Student: How can a small helical protein grip a surface where oily and aromatic side chains lie among charged ones? The site belongs to a sigma-70 family RNA polymerase sigma factor from Clostridium, and the binder has 63 residues.

Target sequence: MQKFKRILYKETEDKLYKYFNKENINKGLTNQLNVLNNQIDKLNNELKDCKYINVDEESSSPGFDERVQTSSSCTSYVESQVIKLTDMKLRRKEKKELEREILLSQLSDLESIVAEMEWKVGQLKDNYKRMLSMIYRDNMNEIQISFKLHLSQSQVNKRKNKILEQIFMWEKWN

Starting binder: MSEEELEEAIRRILREVFGSGMSDEEIVRFLVRAIRELAEKYDMSPHDVFEMLREILMEMFRQ

Predicted complex (target, then binder):
Amino acid sequence: MQKFKRILYKETEDKLYKYFNKENINKGLTNQLNVLNNQIDKLNNELKDCKYINVDEESSSPGFDERVQTSSSCTSYVESQVIKLTDMKLRRKEKKELEREILLSQLSDLESIVAEMEWKVGQLKDNYKRMLSMIYRDNMNEIQISFKLHLSQSQVNKRKNKILEQIFMWEKWN
Amino acid sequence: MSEEELEEAIRRILREVFGSGMSDEEIVRFLVRAIRELAEKYDMSPHDVFEMLREILMEMFRQ
Repeated sequence: MQKFKRILYKETEDKLYKYFNKENINKGLTNQLNVLNNQIDKLNNELKDCKYINVDEESSSPGFDERVQTSSSCTSYVESQVIKLTDMKLRRKEKKELEREILLSQLSDLESIVAEMEWKVGQLKDNYKRMLSMIYRDNMNEIQISFKLHLSQSQVNKRKNKILEQIFMWEKWN
Repeated sequence: MSEEELEEAIRRILREVFGSGMSDEEIVRFLVRAIRELAEKYDMSPHDVFEMLREILMEMFRQ
């Protein structure tokens, strides 16, 4: 019975956690986005500099030894190394741009969950809202809640399941 | 009575859920769809069908 309820309400509990921790989750995602944007900007600037061939980054390359030996072979080797470096930076930039889109999608999903739960949690009695806050924001277990509310652990569990059931029904069959 | 038919349909749905090896996500999707279909068929709210399912589930676990 408890296993079945856990399966049934898992998505609802995940949304409630996100709702009650929205500020922290938003801050974390925004910080990751800022880091990614700075990394992408750095790669963009490096790719602009590759147009003018930045030989200092390649000065330790074996290709300079071949350049001294034959002038036409040295020119071809240097061009090959610049192409490889440019391609590596483009692939790295593309990967970081994909990571950025994933983070933006996660922020958009968070906004949708917050809007949904603001309405549904807002419809609940104040004592139900308080219990949800204890569970999902304060991370209190049933023992801690039982002491704070002066209820048995069984009564805490029954109230939690009643609240989750009500939200689940609204979510699935409004 | 059609209530007996509804009860038997719910019992069949629960046996499928516990017997089929569905993933947790598949179980939820299956139940949500099945309850919606039963509610439409028997002209009931999905909430009333779900409450009947919960009562039958509790009965099944009493043995």

Tutor: It has to cover the nonpolar groups without stranding charges away from water. Every structure and outcome here reflects a computer model's picture of the interface, not an experiment.

Student: The first trial changes the binder's isoleucine 13 to valine and isoleucine 35 to valine. Ile13 has no stable target contact, and Ile35 rests against target Trp173.

Tutor: The pair is predicted to be advantageous and becomes the working design. Val13 stays off the interface, Val35 still meets Trp173, and binder His47 gains a hydrogen bond to the backbone of target Met169. A smaller residue may let the tryptophan settle closer, though neither mutation is tested alone.

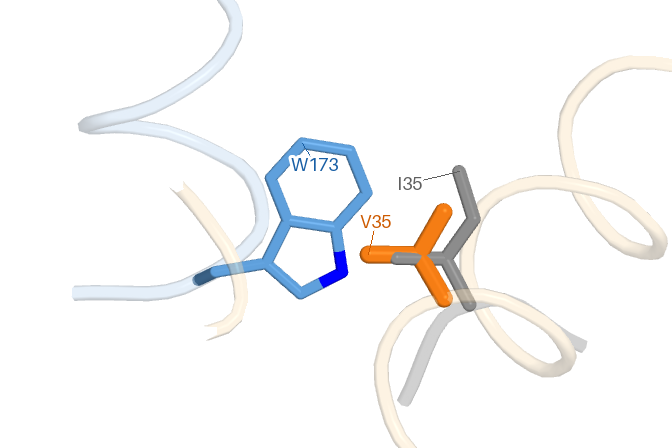
Isoleucine 35 to valine beside target Trp173, with the old side chain gray, the new one orange and target residues blue. These views use one predicted model apiece and draw its polar contacts as dashes; the text goes by what most predictions agree on, which may be fewer bonds.

Student: What about phenylalanine 18 to glycine with histidine 47 to asparagine? Phe18 touches target Phe4, while His47 has that hydrogen bond and lies against target Met169 and Trp173.

Tutor: This variant is predicted to bind worse. Gly18 loses Phe4, and Asn47 keeps only its packing against Met169. Binder Val32 also loses its hold on Trp173, so a looser grip on that ring may contribute.

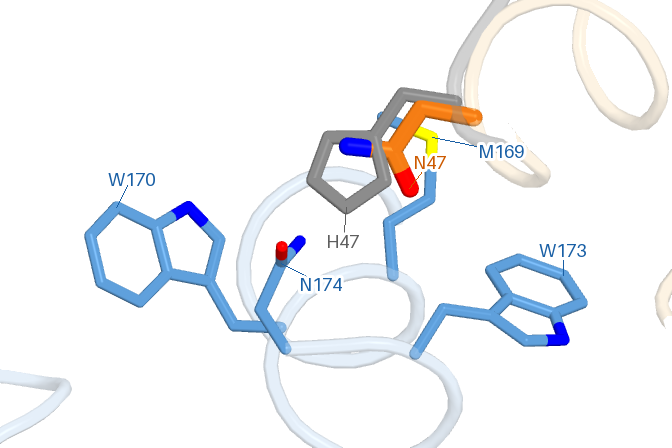
Histidine 47 to asparagine near target Met169 and Trp173.

Student: Next come phenylalanine 18 to tryptophan and phenylalanine 50 to alanine. Phe18 meets target Phe4; Phe50 sits among target Leu8, Glu165, Phe168, Met169 and Trp173.

Tutor: They are predicted to be severely damaging, leaving no reliable binding arrangement to inspect. Alanine probably leaves a hollow where the ring bridged both target helices, although Trp18 may also interfere.

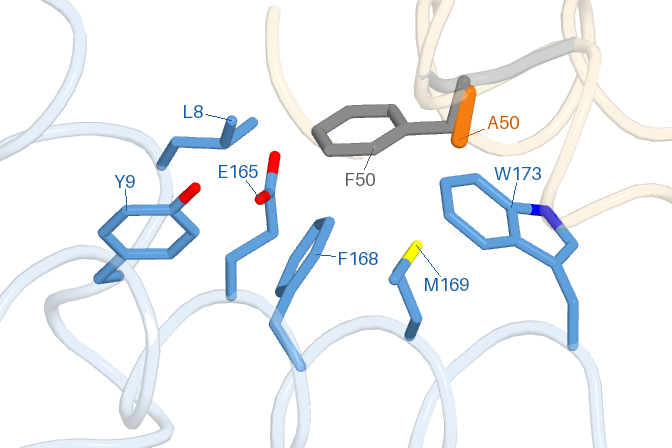
Phenylalanine 50 to alanine, overlaid on the earlier pose near target Leu8, Phe168 and Met169.

Student: And valine 32 to alanine with phenylalanine 50 to aspartate? Phe50 fills that pocket, and Val32 touches target Lys172 and Trp173, with a backbone hydrogen bond to the latter.

Tutor: It is a far poorer predicted binder, with no dependable placement. Burying aspartate among oily groups and near target Glu165 is likely costly, and alanine offers less surface than valine.

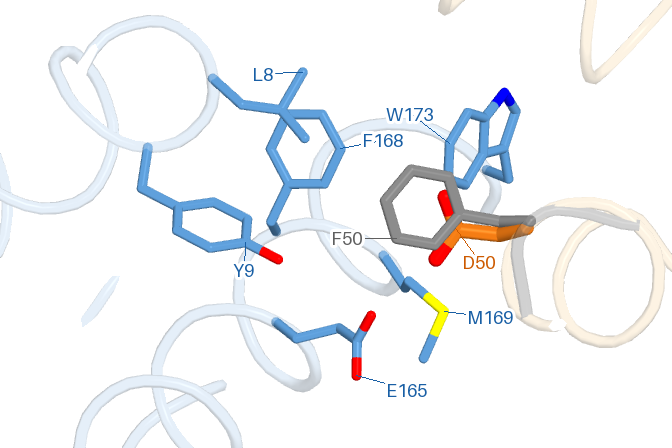
Phenylalanine 50 to aspartate, overlaid on the earlier pose near target Leu8, Glu165 and Phe168.

Student: Suppose we change isoleucine 27 to leucine and valine 35 to methionine. Ile27 grazes target Phe4, and Val35 adjoins target Trp173.

Tutor: Predicted binding is much worse, and the model cannot settle on a complex. Methionine may be too long beside the tryptophan, or Leu27 may disturb the binder's own packing.

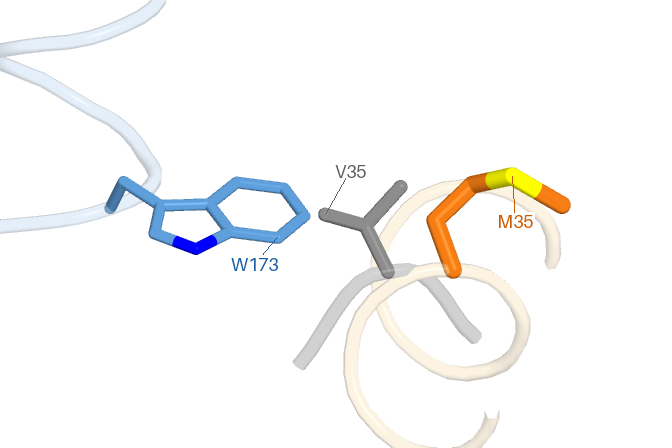
Valine 35 to methionine beside target Trp173.

Student: How about phenylalanine 50 to isoleucine with glutamate 51 to arginine? Phe50 occupies the pocket, while Glu51 only brushes target Met169.

Tutor: These are predicted to be very harmful, and the docking becomes uncertain. Isoleucine is oily, but its branched shape may substitute poorly for a flat ring. The charge reversal next door could contribute too.

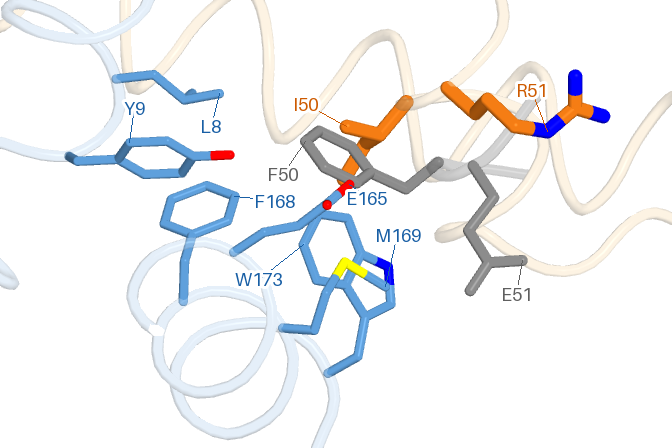
Phenylalanine 50 to isoleucine and glutamate 51 to arginine near target Glu165, Phe168 and Met169.

Student: Then there is leucine 31 to tryptophan, where Leu31 meets target Phe4, with phenylalanine 50 to tryptophan in the pocket.

Tutor: The model predicts far worse binding and finds no convincing fit. Two bulky rings plausibly overfill the space between the proteins.

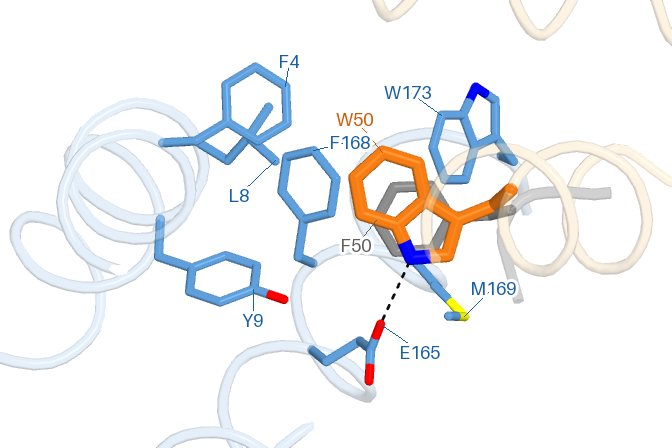
Phenylalanine 50 to tryptophan near target Phe4, Leu8, Phe168 and Trp173.

Student: What follows from valine 32 to glutamate and arginine 54 to lysine? Val32 touches target Lys172 and Trp173; Arg54 lies against target Glu165 and forms a salt bridge with it.

Tutor: The combination is predicted to be strongly damaging. Lys54 keeps the salt bridge, but Glu32 leaves its old partners for target Phe168 and approaches the like charge of target Glu11. Binder His47 loses its hydrogen bond and its Trp173 contact. Repulsion and lost packing seem the likeliest causes.

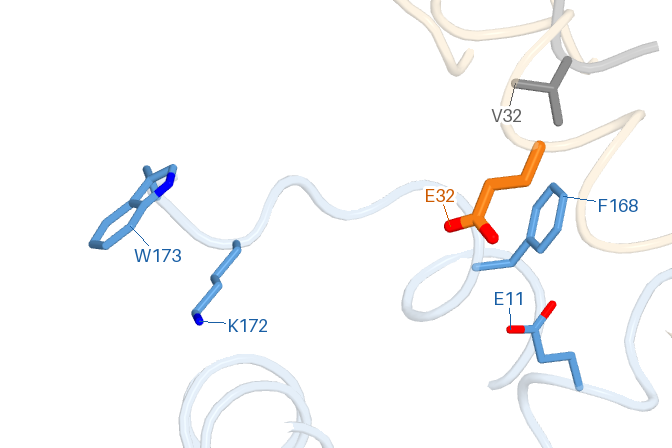
Valine 32 to glutamate near target Glu11, Phe168, Lys172 and Trp173.

Student: Consider leucine 31 to lysine with phenylalanine 61 to tyrosine. The old residues contact target Phe4 and Met1, respectively.

Tutor: That gives a much poorer predicted binder, without a trustworthy pose. I suspect the cost of placing lysine's charge against an aromatic patch, but the tyrosine cannot be cleared.

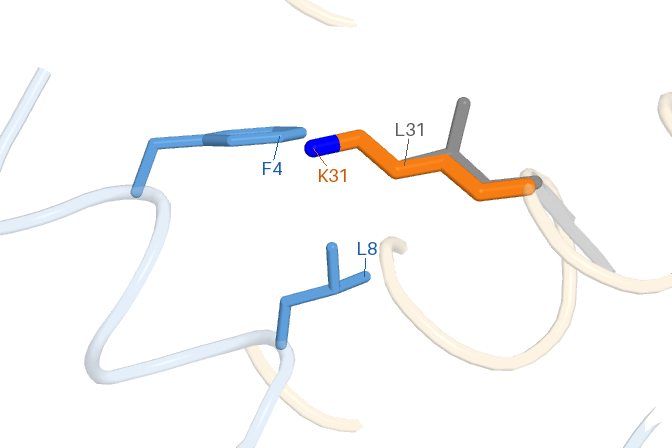
Leucine 31 to lysine, overlaid on the earlier pose near target Phe4 and Leu8.

Student: What of valine 35 to isoleucine, beside target Trp173, with phenylalanine 50 to tyrosine in the pocket?

Tutor: It is predicted to bind far worse, with no clear docking. The starting design accommodates Ile35, so suspicion falls on Tyr50, whose hydroxyl may find neither room nor a partner.

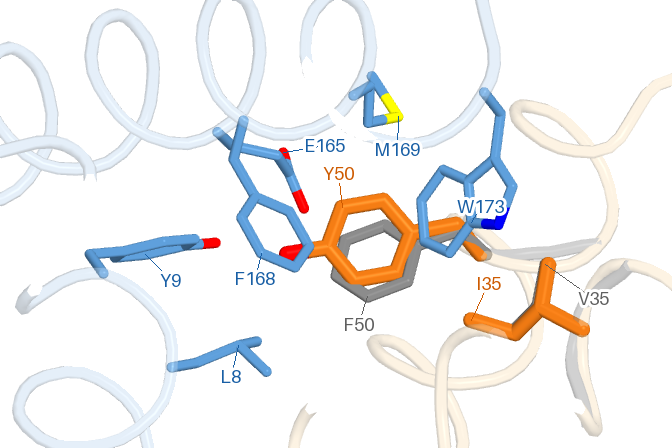
Phenylalanine 50 to tyrosine and valine 35 to isoleucine, overlaid on the earlier pose near target Leu8, Phe168 and Trp173.

Student: Both Val35 and Pro46 of the binder press on target Trp173. What happens with valine 35 to tyrosine and proline 46 to alanine?

Tutor: Together they are predicted to be highly harmful, and no arrangement is credible. Tyrosine may crowd the tryptophan, while alanine gives up proline's rigid ring.

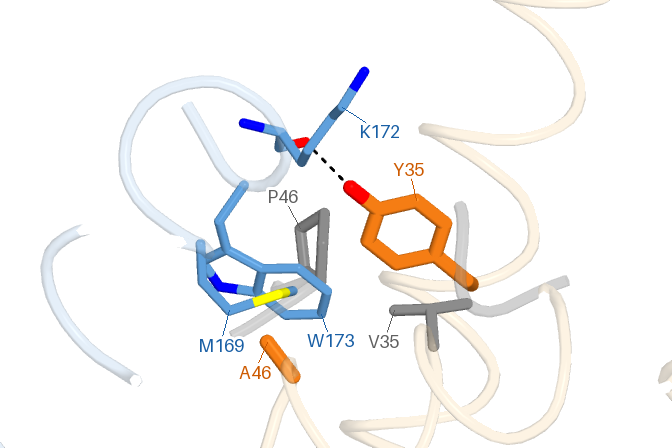
Valine 35 to tyrosine and proline 46 to alanine near target Met169, Lys172 and Trp173.

Student: Now take glutamate 51 to leucine and phenylalanine 61 to leucine. Glu51 scarcely reaches target Met169, and Phe61 lies on target Met1.

Tutor: This is a better predicted binder and becomes the working design. Leu51 packs against Met169, and Leu61 retains Met1. An oily neighbor probably suits methionine better than a carboxylate does, though the two mutations' shares are unknown.

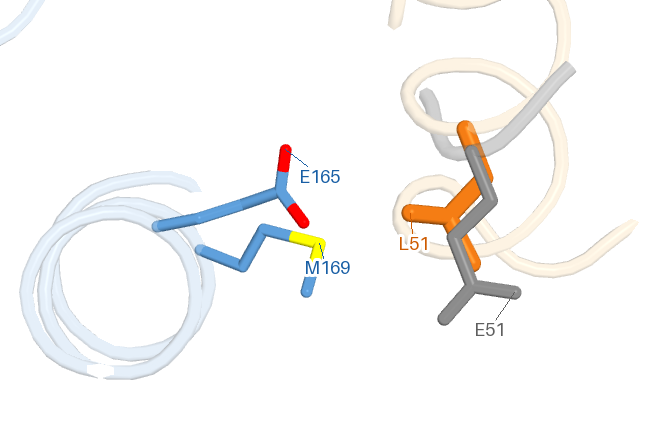
Glutamate 51 to leucine near target Glu165 and Met169.

Student: How do aspartate 24 to asparagine and valine 28 to methionine fare? Both old residues touch target Ile7, and Val28 also reaches target Leu8.

Tutor: They are predicted to be very damaging, leaving the binder's position unresolved. Methionine may not fit a space suited to valine, and losing aspartate's charge could unsettle the start of the second helix.

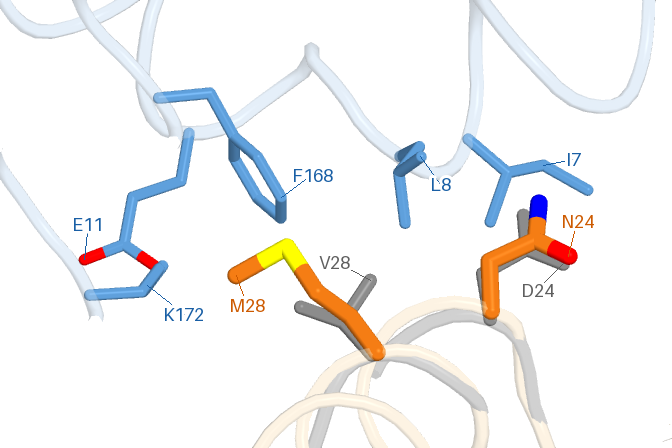
Valine 28 to methionine and aspartate 24 to asparagine, overlaid on the earlier pose near target Ile7 and Leu8.

Student: And leucine 57 to alanine with methionine 58 to glutamate? Both touch target Met1, and Leu57 also meets target Phe4.

Tutor: The pair is predicted to be helpful and is carried forward as the working design. Those contacts persist, and Glu58 adds a salt bridge to target Lys5. Binder Phe18 packs against Phe4 and Ile27 against target Ile7, while Arg54 shifts its packing from target Glu165 to Met1. Charge pairing and a closer seat may both matter.

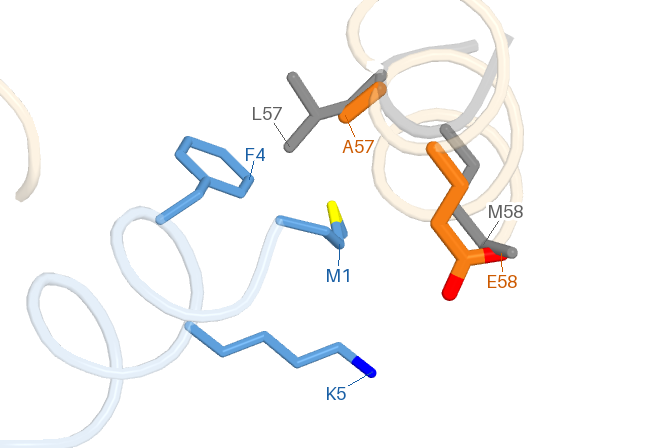
Leucine 57 to alanine and methionine 58 to glutamate near target Met1, Phe4 and Lys5.

Student: Next are valine 28 to threonine and leucine 31 to arginine. Val28 covers target Ile7 and Leu8, and Leu31 covers target Phe4.

Tutor: Predicted binding becomes far worse, with no believable complex. Both mutations bring polar groups onto an oily patch, probably costing them their contact with water.

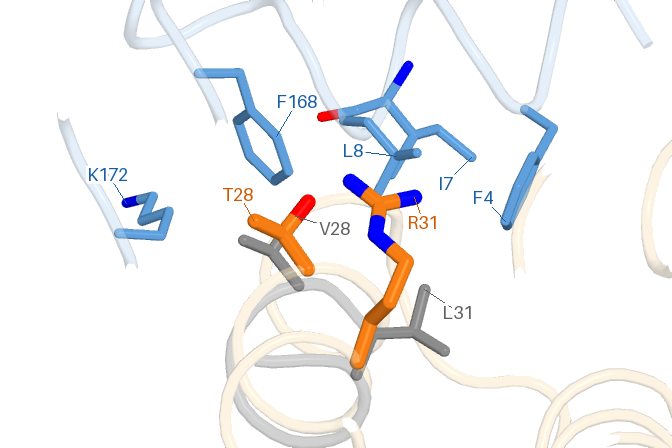
Valine 28 to threonine and leucine 31 to arginine, overlaid on the earlier pose near target Phe4, Ile7 and Leu8.

Student: What about phenylalanine 18 to isoleucine and leucine 61 to valine, which currently touch target Phe4 and Met1, respectively?

Tutor: They are predicted to be tolerated, with no real change, so the working design stays. Val61 keeps Met1, but Ile18 has no lasting contact. Binder Ile27 slips off target Ile7, and Arg54 off Met1. These contacts appear to be peripheral.

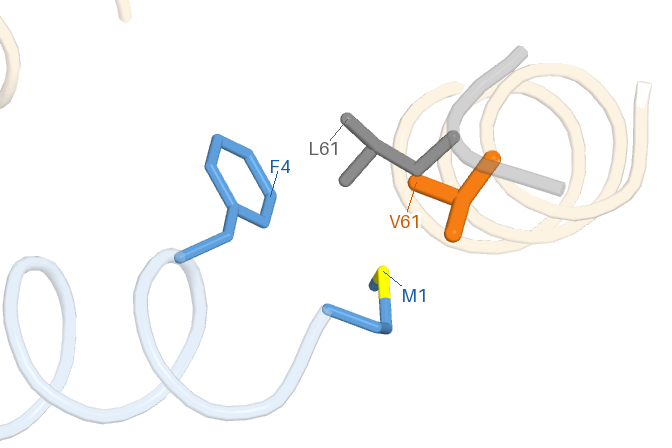
Leucine 61 to valine near target Met1 and Phe4.

Student: And leucine 14 to methionine with phenylalanine 18 to methionine? Leu14 just skims target Phe4, where Phe18 rests.

Tutor: This is predicted to be harmless but no gain, and is not kept. Met14 reaches Phe4 as Met18 lets go, so one contact may replace the other. Binder Arg54 loses target Met1.

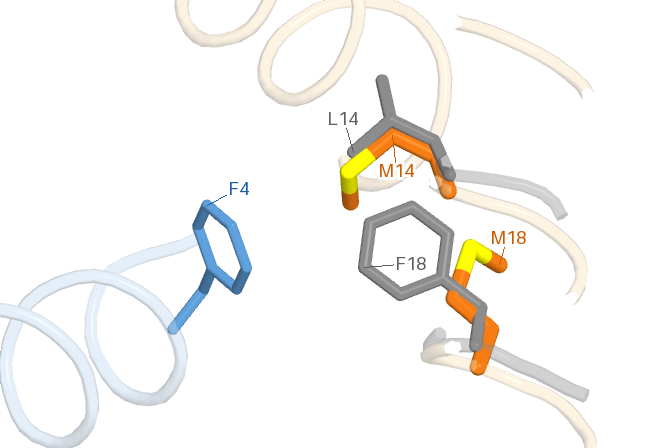
Leucine 14 to methionine and phenylalanine 18 to methionine beside target Phe4.

Student: Take aspartate 24 to glycine and proline 46 to leucine. Asp24 touches target Ile7, and Pro46 touches target Trp173.

Tutor: The variant is predicted to bind much worse, and its placement is unreliable. Glycine may loosen the second helix, and leucine may crowd the tryptophan.

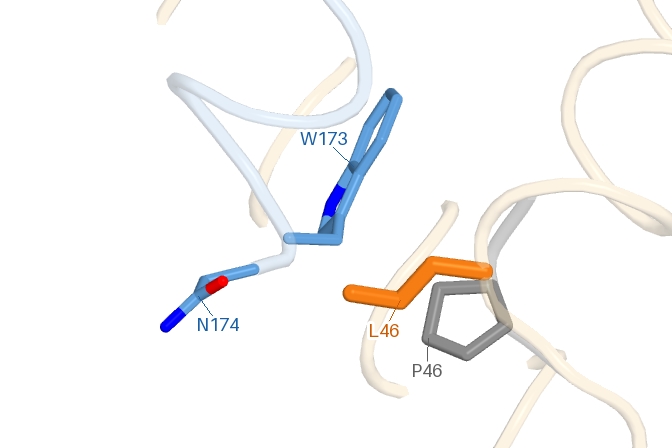
Proline 46 to leucine, overlaid on the earlier pose near target Trp173 and Asn174.

Student: What about valine 17 to tyrosine with phenylalanine 50 to methionine? Val17 hardly contacts target Phe4, and Phe50 fills the pocket.

Tutor: These are predicted to be severely harmful, with no well-defined complex. Flexible methionine may not reproduce the ring's fit, though Tyr17 could also obstruct binding.

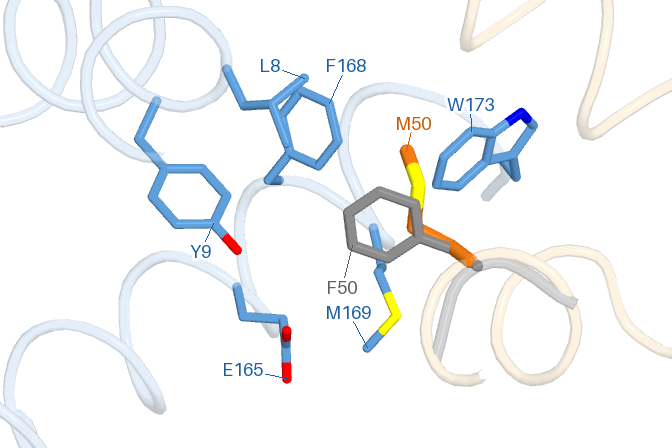
Phenylalanine 50 to methionine, overlaid on the earlier pose near target Leu8, Phe168 and Met169.

Student: Which design comes out best, and what does this target want?

Tutor: The working design with Val13, Val35, Leu51, Ala57, Glu58 and Leu61 is a far better predicted binder than the start, with a confidently modelled interface.

Final binder: MSEEELEEAIRRVLREVFGSGMSDEEIVRFLVRAVRELAEKYDMSPHDVFLMLREIAEEMLRQ

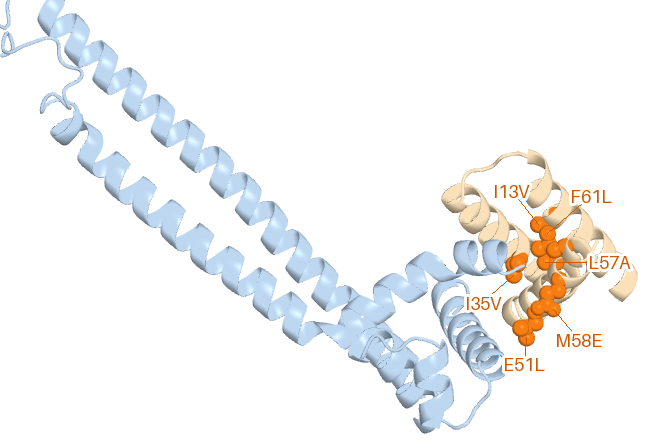
The final complex, with the target pale blue, the binder pale orange and side chains that differ from the start as orange spheres.

Tutor: The predictions favor phenylalanine at binder position 50, among target Leu8, Phe168, Met169 and Trp173. Every replacement fares badly, though always alongside another mutation. Around Trp173 they favor compact Val32, Val35 and Pro46, with binder His47 and Arg36 hydrogen bonding to the target backbone.

Modest nonpolar side chains suit binder positions 28 and 31, against target Phe4, Ile7 and Leu8, and position 51, against target Met169. Binder Asp24 and small Ala57 are worth keeping, while positions 18 and 61 accept several oily residues. Charges are favored at the rim, pairing binder Arg54 with target Glu165 and binder Glu58 with target Lys5. The predictions argue against extra bulk around Trp173, charges in the oily center and an acidic side chain near target Glu11.